A valine wedged between a proline and a cysteine marks the site on this target, a CpXC domain-containing protein from Bacteroidota. Beside its loop lie strands bearing isoleucines and leucine, with charged residues around the rim. All structures and outcomes here come from computer prediction, and none has been tested by experiment.

The target sequence is: MKNNYLCPKCRAELKIKDYIIFSAETEKGIKGIILLSPKLGDYTIIHDDNFKYEEGEHIDFFCPVCRSSLAIPEVNKDLAEVIMIDEKNVEYKIVFSEIAGKKCTIKIKDQNIIEAFGEDADEYQNFWGVGPRY

The starting design, a 77-residue minibinder that meets the site with two helices, is: GGEEESEEEEEEIEELLRKLQRRIQKRYREIIEEYEEELEEDDEDEEEILKEALKKLTELYQNWERALNKMRRRRRS

Folding the sequences together gives this model.
């Protein structure tokens, strides 16, 4: 796919070849630059050996250009977003989990969920949600 | 005459921060472009080339953070 990815705040391009670039910080304060696969639903992280994290850990994502947080806590404290522009210049929001090991990618256009990928995506589609309903 | 040294120092620090940010953003783009050219030339080592780019970007960010911390200390004193 020849999509482009932009920061929601400064609209800088967050792309190297086909990967999305983030500045990230673990719960333990380990900081680094990381790459996510360009394939929606792919949860591979490319990082240097010093960026160590554990499954289930919350990772804070930031724009590597303007340093703004990419979190969307008004929607869910564990979610972050970027802008995606496809080959037809259609703009989407791509929402993903900040919890290491969660497999969730949600594609949004005009405030409507268009597609959701990953086995954990249902957990996050309740944008009012504080925990599951009992 | 009144003394306006505190306001002038704050304006100078803010201008230095803006110049630093522009320099970092320029260097960020330069690193991206350099490694994209290398990635186009050599498909076999894509992950290794990307990890090299990550090291350069991480170093850039560490330098940026150190410079920001120095500016914050000056503003506090």
């Amino acid at each position: 796919m020849k999509n482009n990815y932009l920061c929601p705040k400064c609209r800088a391009e967050l792309k190297i070849k086909d990967y999305i670039i983030f500045s990230a910080e673990t719960e333990k304060g380990i900081k680094g630059i990381i790459l996510l696969s360009p394939k929606l639903g792919d949860y591979t992280i490319i990082h240097d050996d010093n960026f160590k994290y554990e499954e289930g850990e919350h990772i804070d994502f930031f724009c590597p250009v303007c340093r703004s947080s990419l979190a969307i806590p008004e929607v869910n404290k564990d979610l972050a977003e970027v802008i995606m522009i496809d080959e037809k210049n259609v703009e989407y929001k791509i929402v993903f989990s900040e919890i290491a090991g969660k497999k969730c990618t949600i594609k949004i256009k005009d405030q409507n969920i268009i597609e959701a990928f990953g086995e954990d995506a249902d957990e996050y589609q309740n944008f009012w949600g504080v925990g599951p309903r009992y | 005459g009144g003394e306006e040294e505190s306001e002038e120092e704050e304006e100078e620090i803010e201008e230095l921060l803006r110049k630093l940010q522009r320099r970092i953003q320029k260097r960020y783009r330069e690193i991206i472009e350099e490694y994209e050219e290398e990635l186009e030339e050599d498909d076999e080592d894509e992950e290794e080339i990307l990890k090299e780019a990550l090291k350069k970007l991480t170093e850039l960010y560490q330098n940026w953070e150190r410079a920001l911390n120095k500016m914050r200390r000056r503003r506090r004193s």

Each step alters the binder and is compared with the reference, the best design so far, which is initially the starting design.

Is the Q21N, L50F variant predicted to bind more tightly or more loosely than the reference? Far more loosely. Q21, on the first helix, only grazes target V65 and C66, while L50, on the second, nestles against target I16, Y19 and L35. The variant cannot be placed reliably, so its contacts are unknown, but a rigid ring may crowd the leucine's niche.

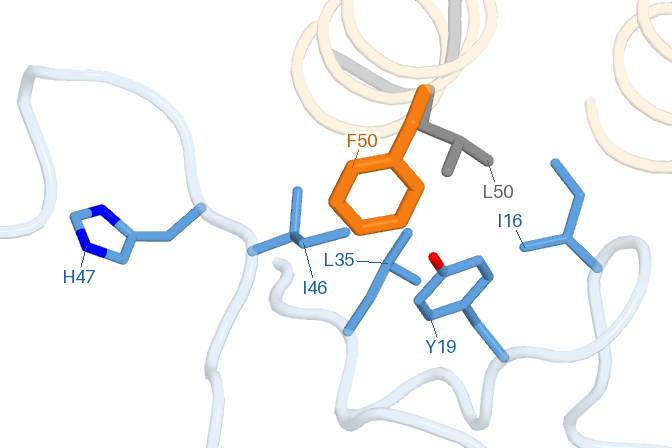
L50F near target I16, Y19 and L35, with the variant overlaid on the earlier pose, the old side chain gray, the new one orange and target residues blue. Only one of the repeated predictions is pictured each time, with dashes for its possible hydrogen bonds; the text counts only contacts that most of the models share.

Are K51H and E65A expected to improve or spoil binding? They spoil it badly, leaving no trustworthy pose. On the second helix, K51 lies loosely near target D49, and E65 forms a salt bridge with target K31. Removing both charges plausibly weakens the attraction to the rim.

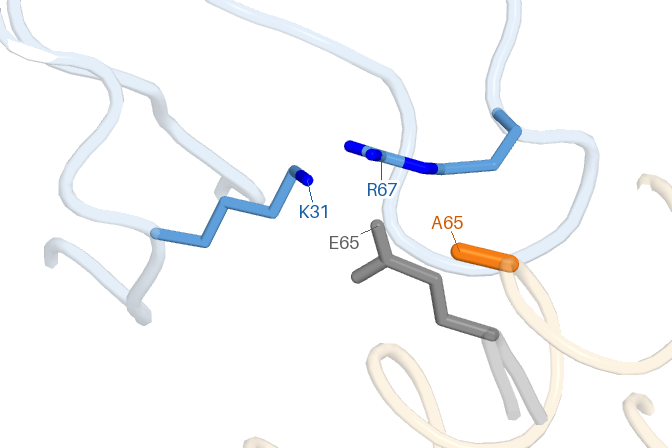
E65A with target K31 and R67.

Is predicted binding preserved, improved or reduced following I32S and L57N? Greatly reduced, and the binder's position becomes uncertain. I32 rests on target I16 and I21, and L57 on target I33. Small polar side chains are probably poor partners for these oily isoleucines.

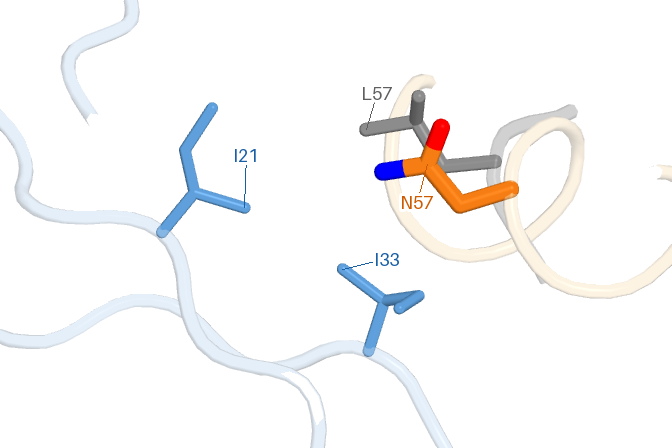
L57N with target I21 and I33, the variant overlaid on the earlier pose.

Do E36Y and E46W reduce predicted binding? Yes, sharply. Both glutamates hold target K17: E36 hydrogen-bonds to its backbone, and E46 pairs with its charge. No dependable pose emerges, perhaps because two large rings fit poorly around this lysine.

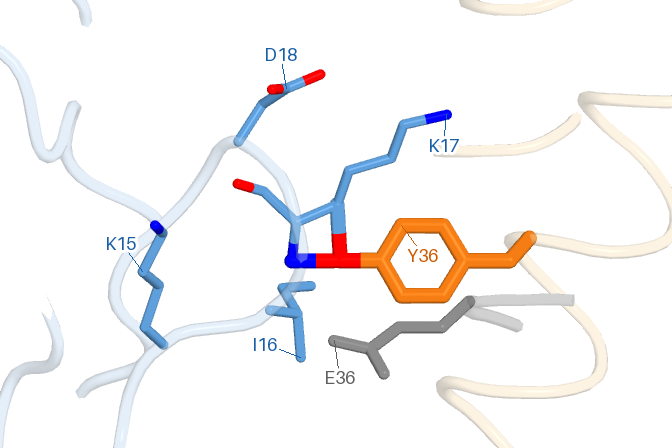
E36Y with target K15, I16, K17 and D18.

Does the E46Y, L57F variant bind more tightly or more loosely in the model? Much more loosely, with no settled pose. Tyrosine gives up the salt bridge to target K17, and phenylalanine adds bulk over target I33. This step alone cannot say which matters.

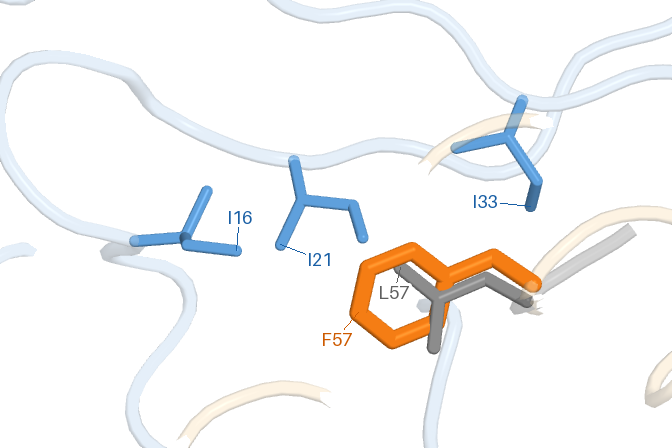
L57F with target I16, I21 and I33.

Do Y28I and T58Y tend to improve or spoil modelled binding? They spoil it severely, and the placement is unreliable. Y28 hydrogen-bonds to the backbone of target E13 and leans on target I21, P64 and V65, whereas T58 only skims target G32 and I33. Isoleucine cannot make that hydrogen bond, a possible cause of the loss.

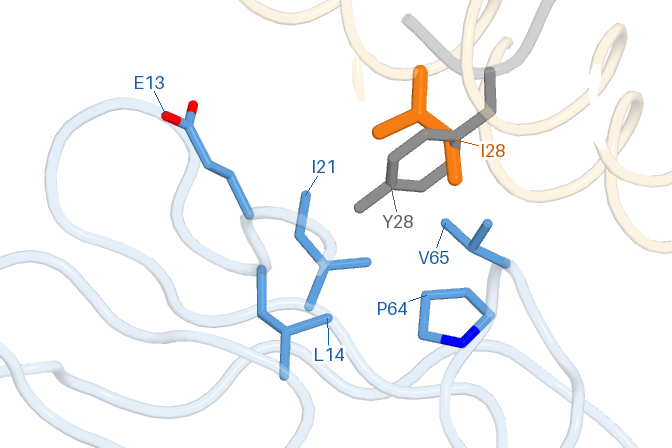
Y28I with target E13, I21, P64 and V65.

Is binding expected to be preserved, improved or reduced following Y28H and A53V? Roughly preserved. Histidine keeps the bond to target E13 and the contact with I21, though it lets go of P64 and V65. V53 reaches target I16 and binder Q21 meets target C66, but binder E36 loses its hold on target I16 and K17. Gains and losses seem to cancel, and the starting design remains the reference.

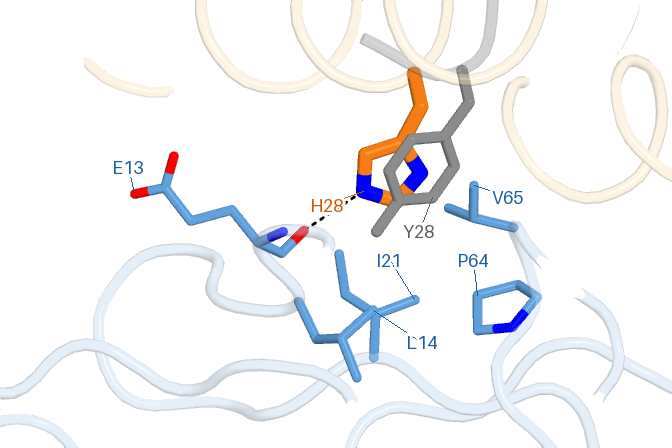
Y28H with target E13, I21, P64 and V65.

Do L54F and E65N reduce modelled binding? Yes, and the pose is left in doubt. L54 sits centrally against target I33, I34, L35, I46 and H47, where a ring may be too broad. Asparagine also lacks the charge that paired E65 with target K31.

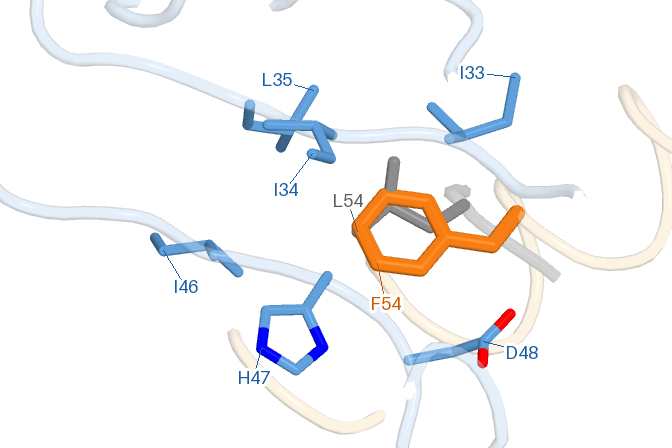
L54F with target I33, L35, I46 and H47.

Is the E46R, E65Y variant predicted to hold on more tightly or more loosely? Far more loosely, with no credible placement. The salt bridges to target K17 and K31 both lose their acid, and arginine may also be repelled by K17.

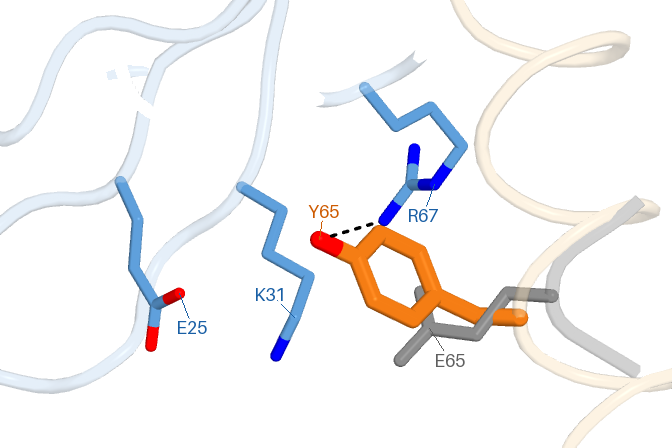
E65Y with target E25, K31 and R67.

Are L39E and L54M expected to improve or spoil binding? They spoil it, and the pose is uncertain. L39 lies against target K17, and glutamate offers less nonpolar surface there. Flexible, unbranched methionine may fill the space by target I33 and L35 less snugly than leucine.

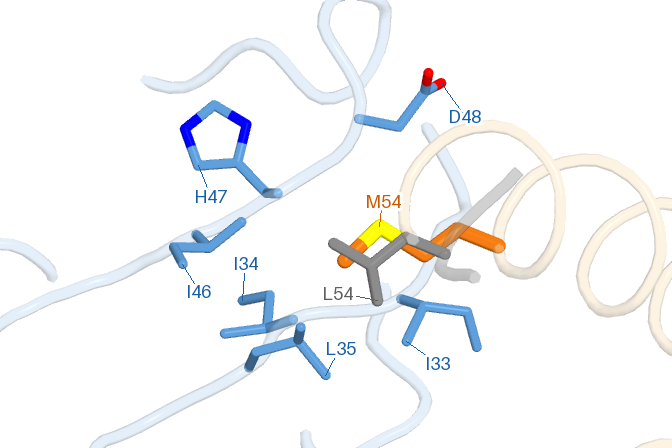
L54M with target I33, L35, I46 and H47.

Is predicted binding preserved, improved or reduced following Y28H and Y61V? Improved, so both changes enter the reference. H28 keeps the bond to target E13 and touches I21, P64 and V65. V61 gives up the tyrosine's contact with target I33 and its hydrogen bonds to the P64 and V65 backbone, settling against P64 and R67.

Binder W64 now bonds to the backbone of target V65, while binder Q21 and Q25 gain target C66 and A12. Smaller side chains may let the helices seat better around this loop, though neither change is tested alone.

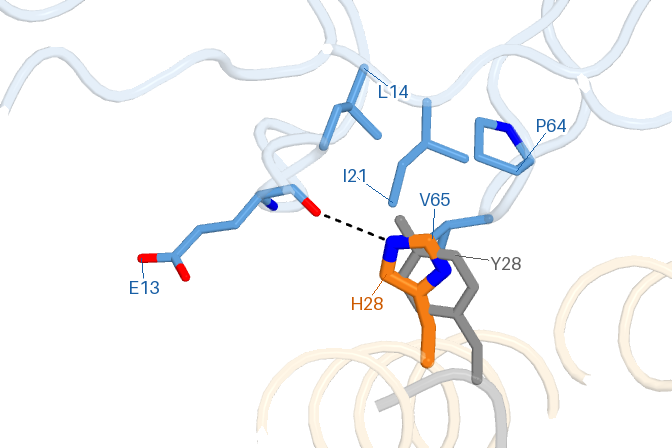
Y28H with target E13, I21, P64 and V65.

Do Y35L and W64F reduce predicted binding? Yes, heavily, and no reliable pose remains. Y35 merely brushes target I16, but W64 lies against target R67 and bonds to the V65 backbone. Phenylalanine lacks tryptophan's ring NH, so losing that bond is a likely contributor.

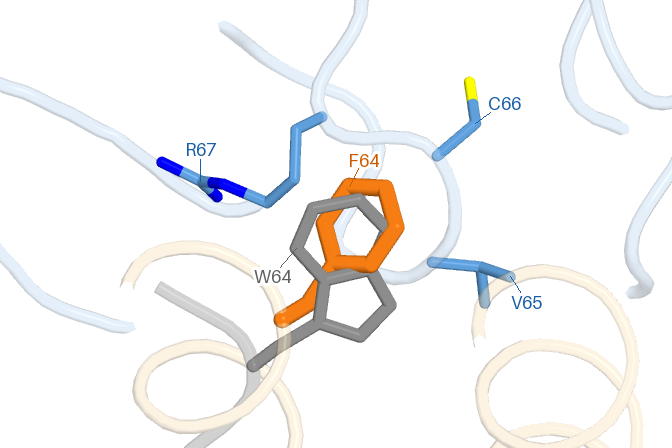
W64F with target V65, C66 and R67, the variant overlaid on the earlier pose.

Is the L54I, T58F variant modelled to bind more tightly or more loosely? More tightly, and it becomes the reference. I54 keeps target I33, I46 and H47, and trades D48 for the nonpolar L35. F58 spreads over target K31, G32 and I33, where threonine hardly reached. Glycine, lacking a side chain, plausibly leaves room for a ring, which suggests that the earlier loss with T58Y came from Y28I or from tyrosine's hydroxyl.

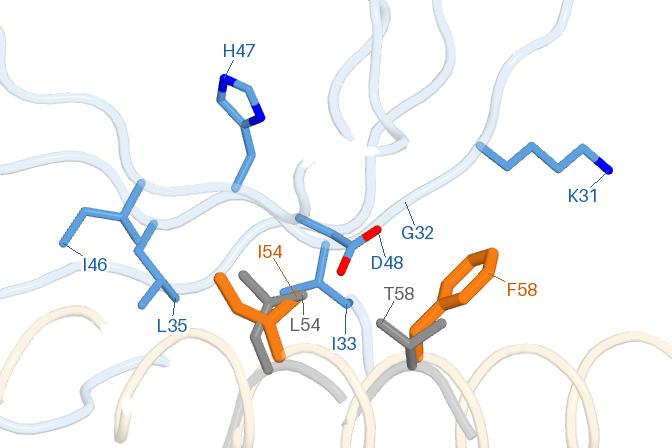
L54I and T58F with target K31, G32, I33, L35, I46 and H47.

Do A53L and V61A tend to improve or spoil predicted binding? They spoil it badly. L53 gains target I16, but A61 loses target P64 and scarcely reaches R67. Although binder L39 and E46 pick up target I16 and Y19, the backbone bonds from H28 to target E13 and from E36 to target K17 vanish, as does Q25's contact with target A12. Added bulk in one place and a gap in another may tilt the helices.

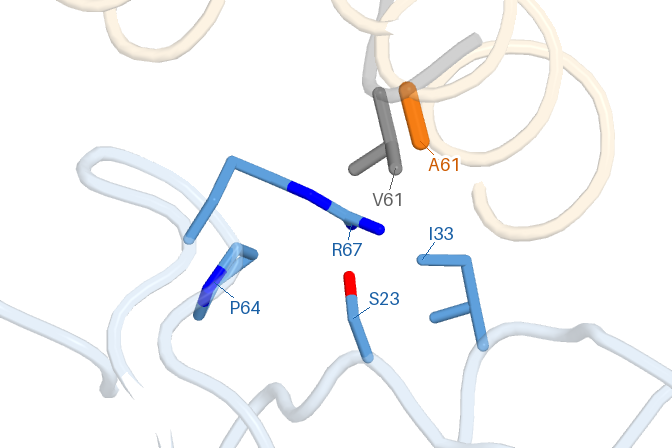
V61A with target I33, P64 and R67.

Is modelled binding preserved, improved or reduced following E46I and L57F? About preserved, so neither is kept. I46 loses the salt bridge to target K17, and binder L68 slips off target R67, while F57 adds target I16 to I21 and I33. The extra packing may offset the losses. In this design, at least, the bridge is dispensable and the ring tolerated.

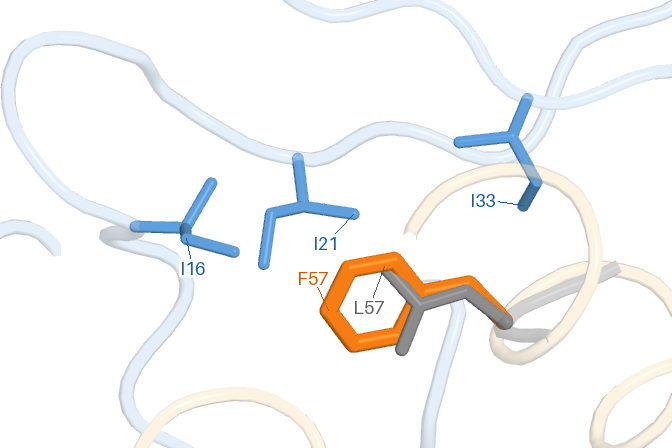
L57F with target I16, I21 and I33.

Do E9S and E65D reduce predicted binding? No, they increase it, and both join the reference. Position 9, in a binder loop, makes no lasting target contact either way. E65 by now pairs with target R67, and aspartate keeps that salt bridge while shedding the nonpolar contact. A shorter acid may hold the pair more firmly, but the contacts do not really explain the gain.

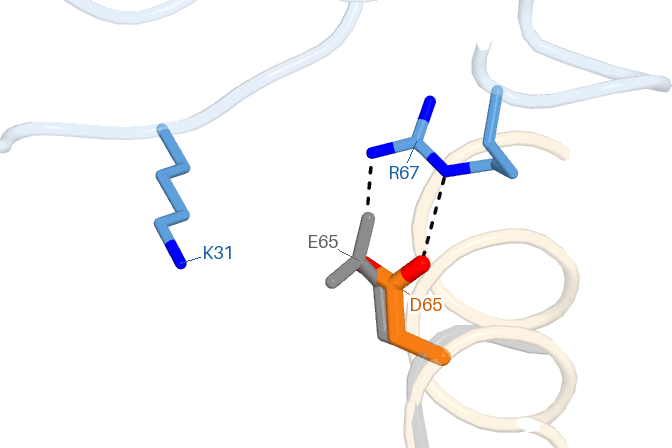
E65D with target K31 and R67.

Is the Q21I, L68F variant expected to bind more tightly or more loosely? More loosely. Binder Q21 rests on target C66, which isoleucine only grazes, and F68 loses leucine's faint touch on target R67. A new contact between binder I24 and target V65 apparently does not compensate.

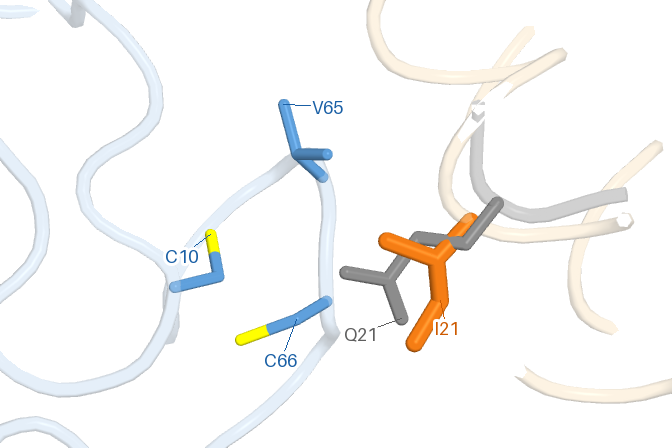
Q21I with target C10, V65 and C66.

The best design overall carries E9S, Y28H, L54I, T58F, Y61V and E65D. It is predicted to bind far better than the start, with a confidently modelled interface.

Its sequence is: GGEEESEESEEEIEELLRKLQRRIQKRHREIIEEYEEELEEDDEDEEEILKEAIKKLFELVQNWDRALNKMRRRRRS

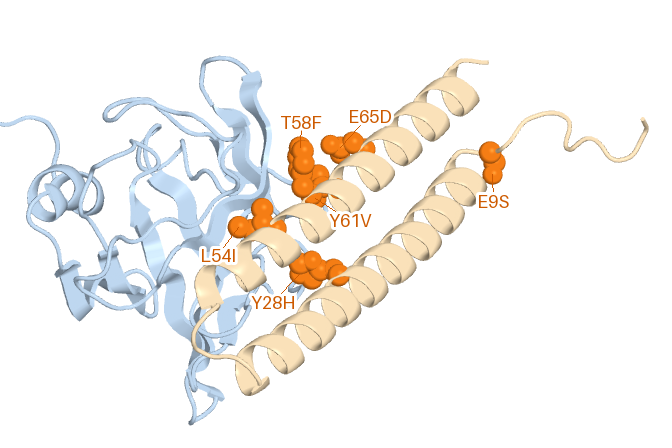
The final complex, with the target pale blue, the binder pale orange and side chains that differ from the start as orange spheres.

What does this target want from a binder? Since changes come in pairs, lessons about single positions are inferences. The predictions favor a nonpolar core of binder I32, L50, I54 and L57 over the target's I16, I21, I33 and L35, with F58 covering target G32. Around target P64 and V65, they favor a medium-sized side chain such as valine at 61, backbone hydrogen bonding from W64, and Q21 and Q25 alongside. Position 28 suits a ring that can bond to the backbone of target E13, as histidine does.

At the rim, the predictions favor an acid at 65 facing target R67, and E36 and E46 near target K17, although E46 can be traded away. The best design also pairs binder R29 with target E13 and binder K51 with target D49. They weigh against polar residues in the core, phenylalanine at 50, 54 or 64, methionine at 54, isoleucine at 28, alanine at 61, uncharged residues at 65, and large rings or arginine at 46.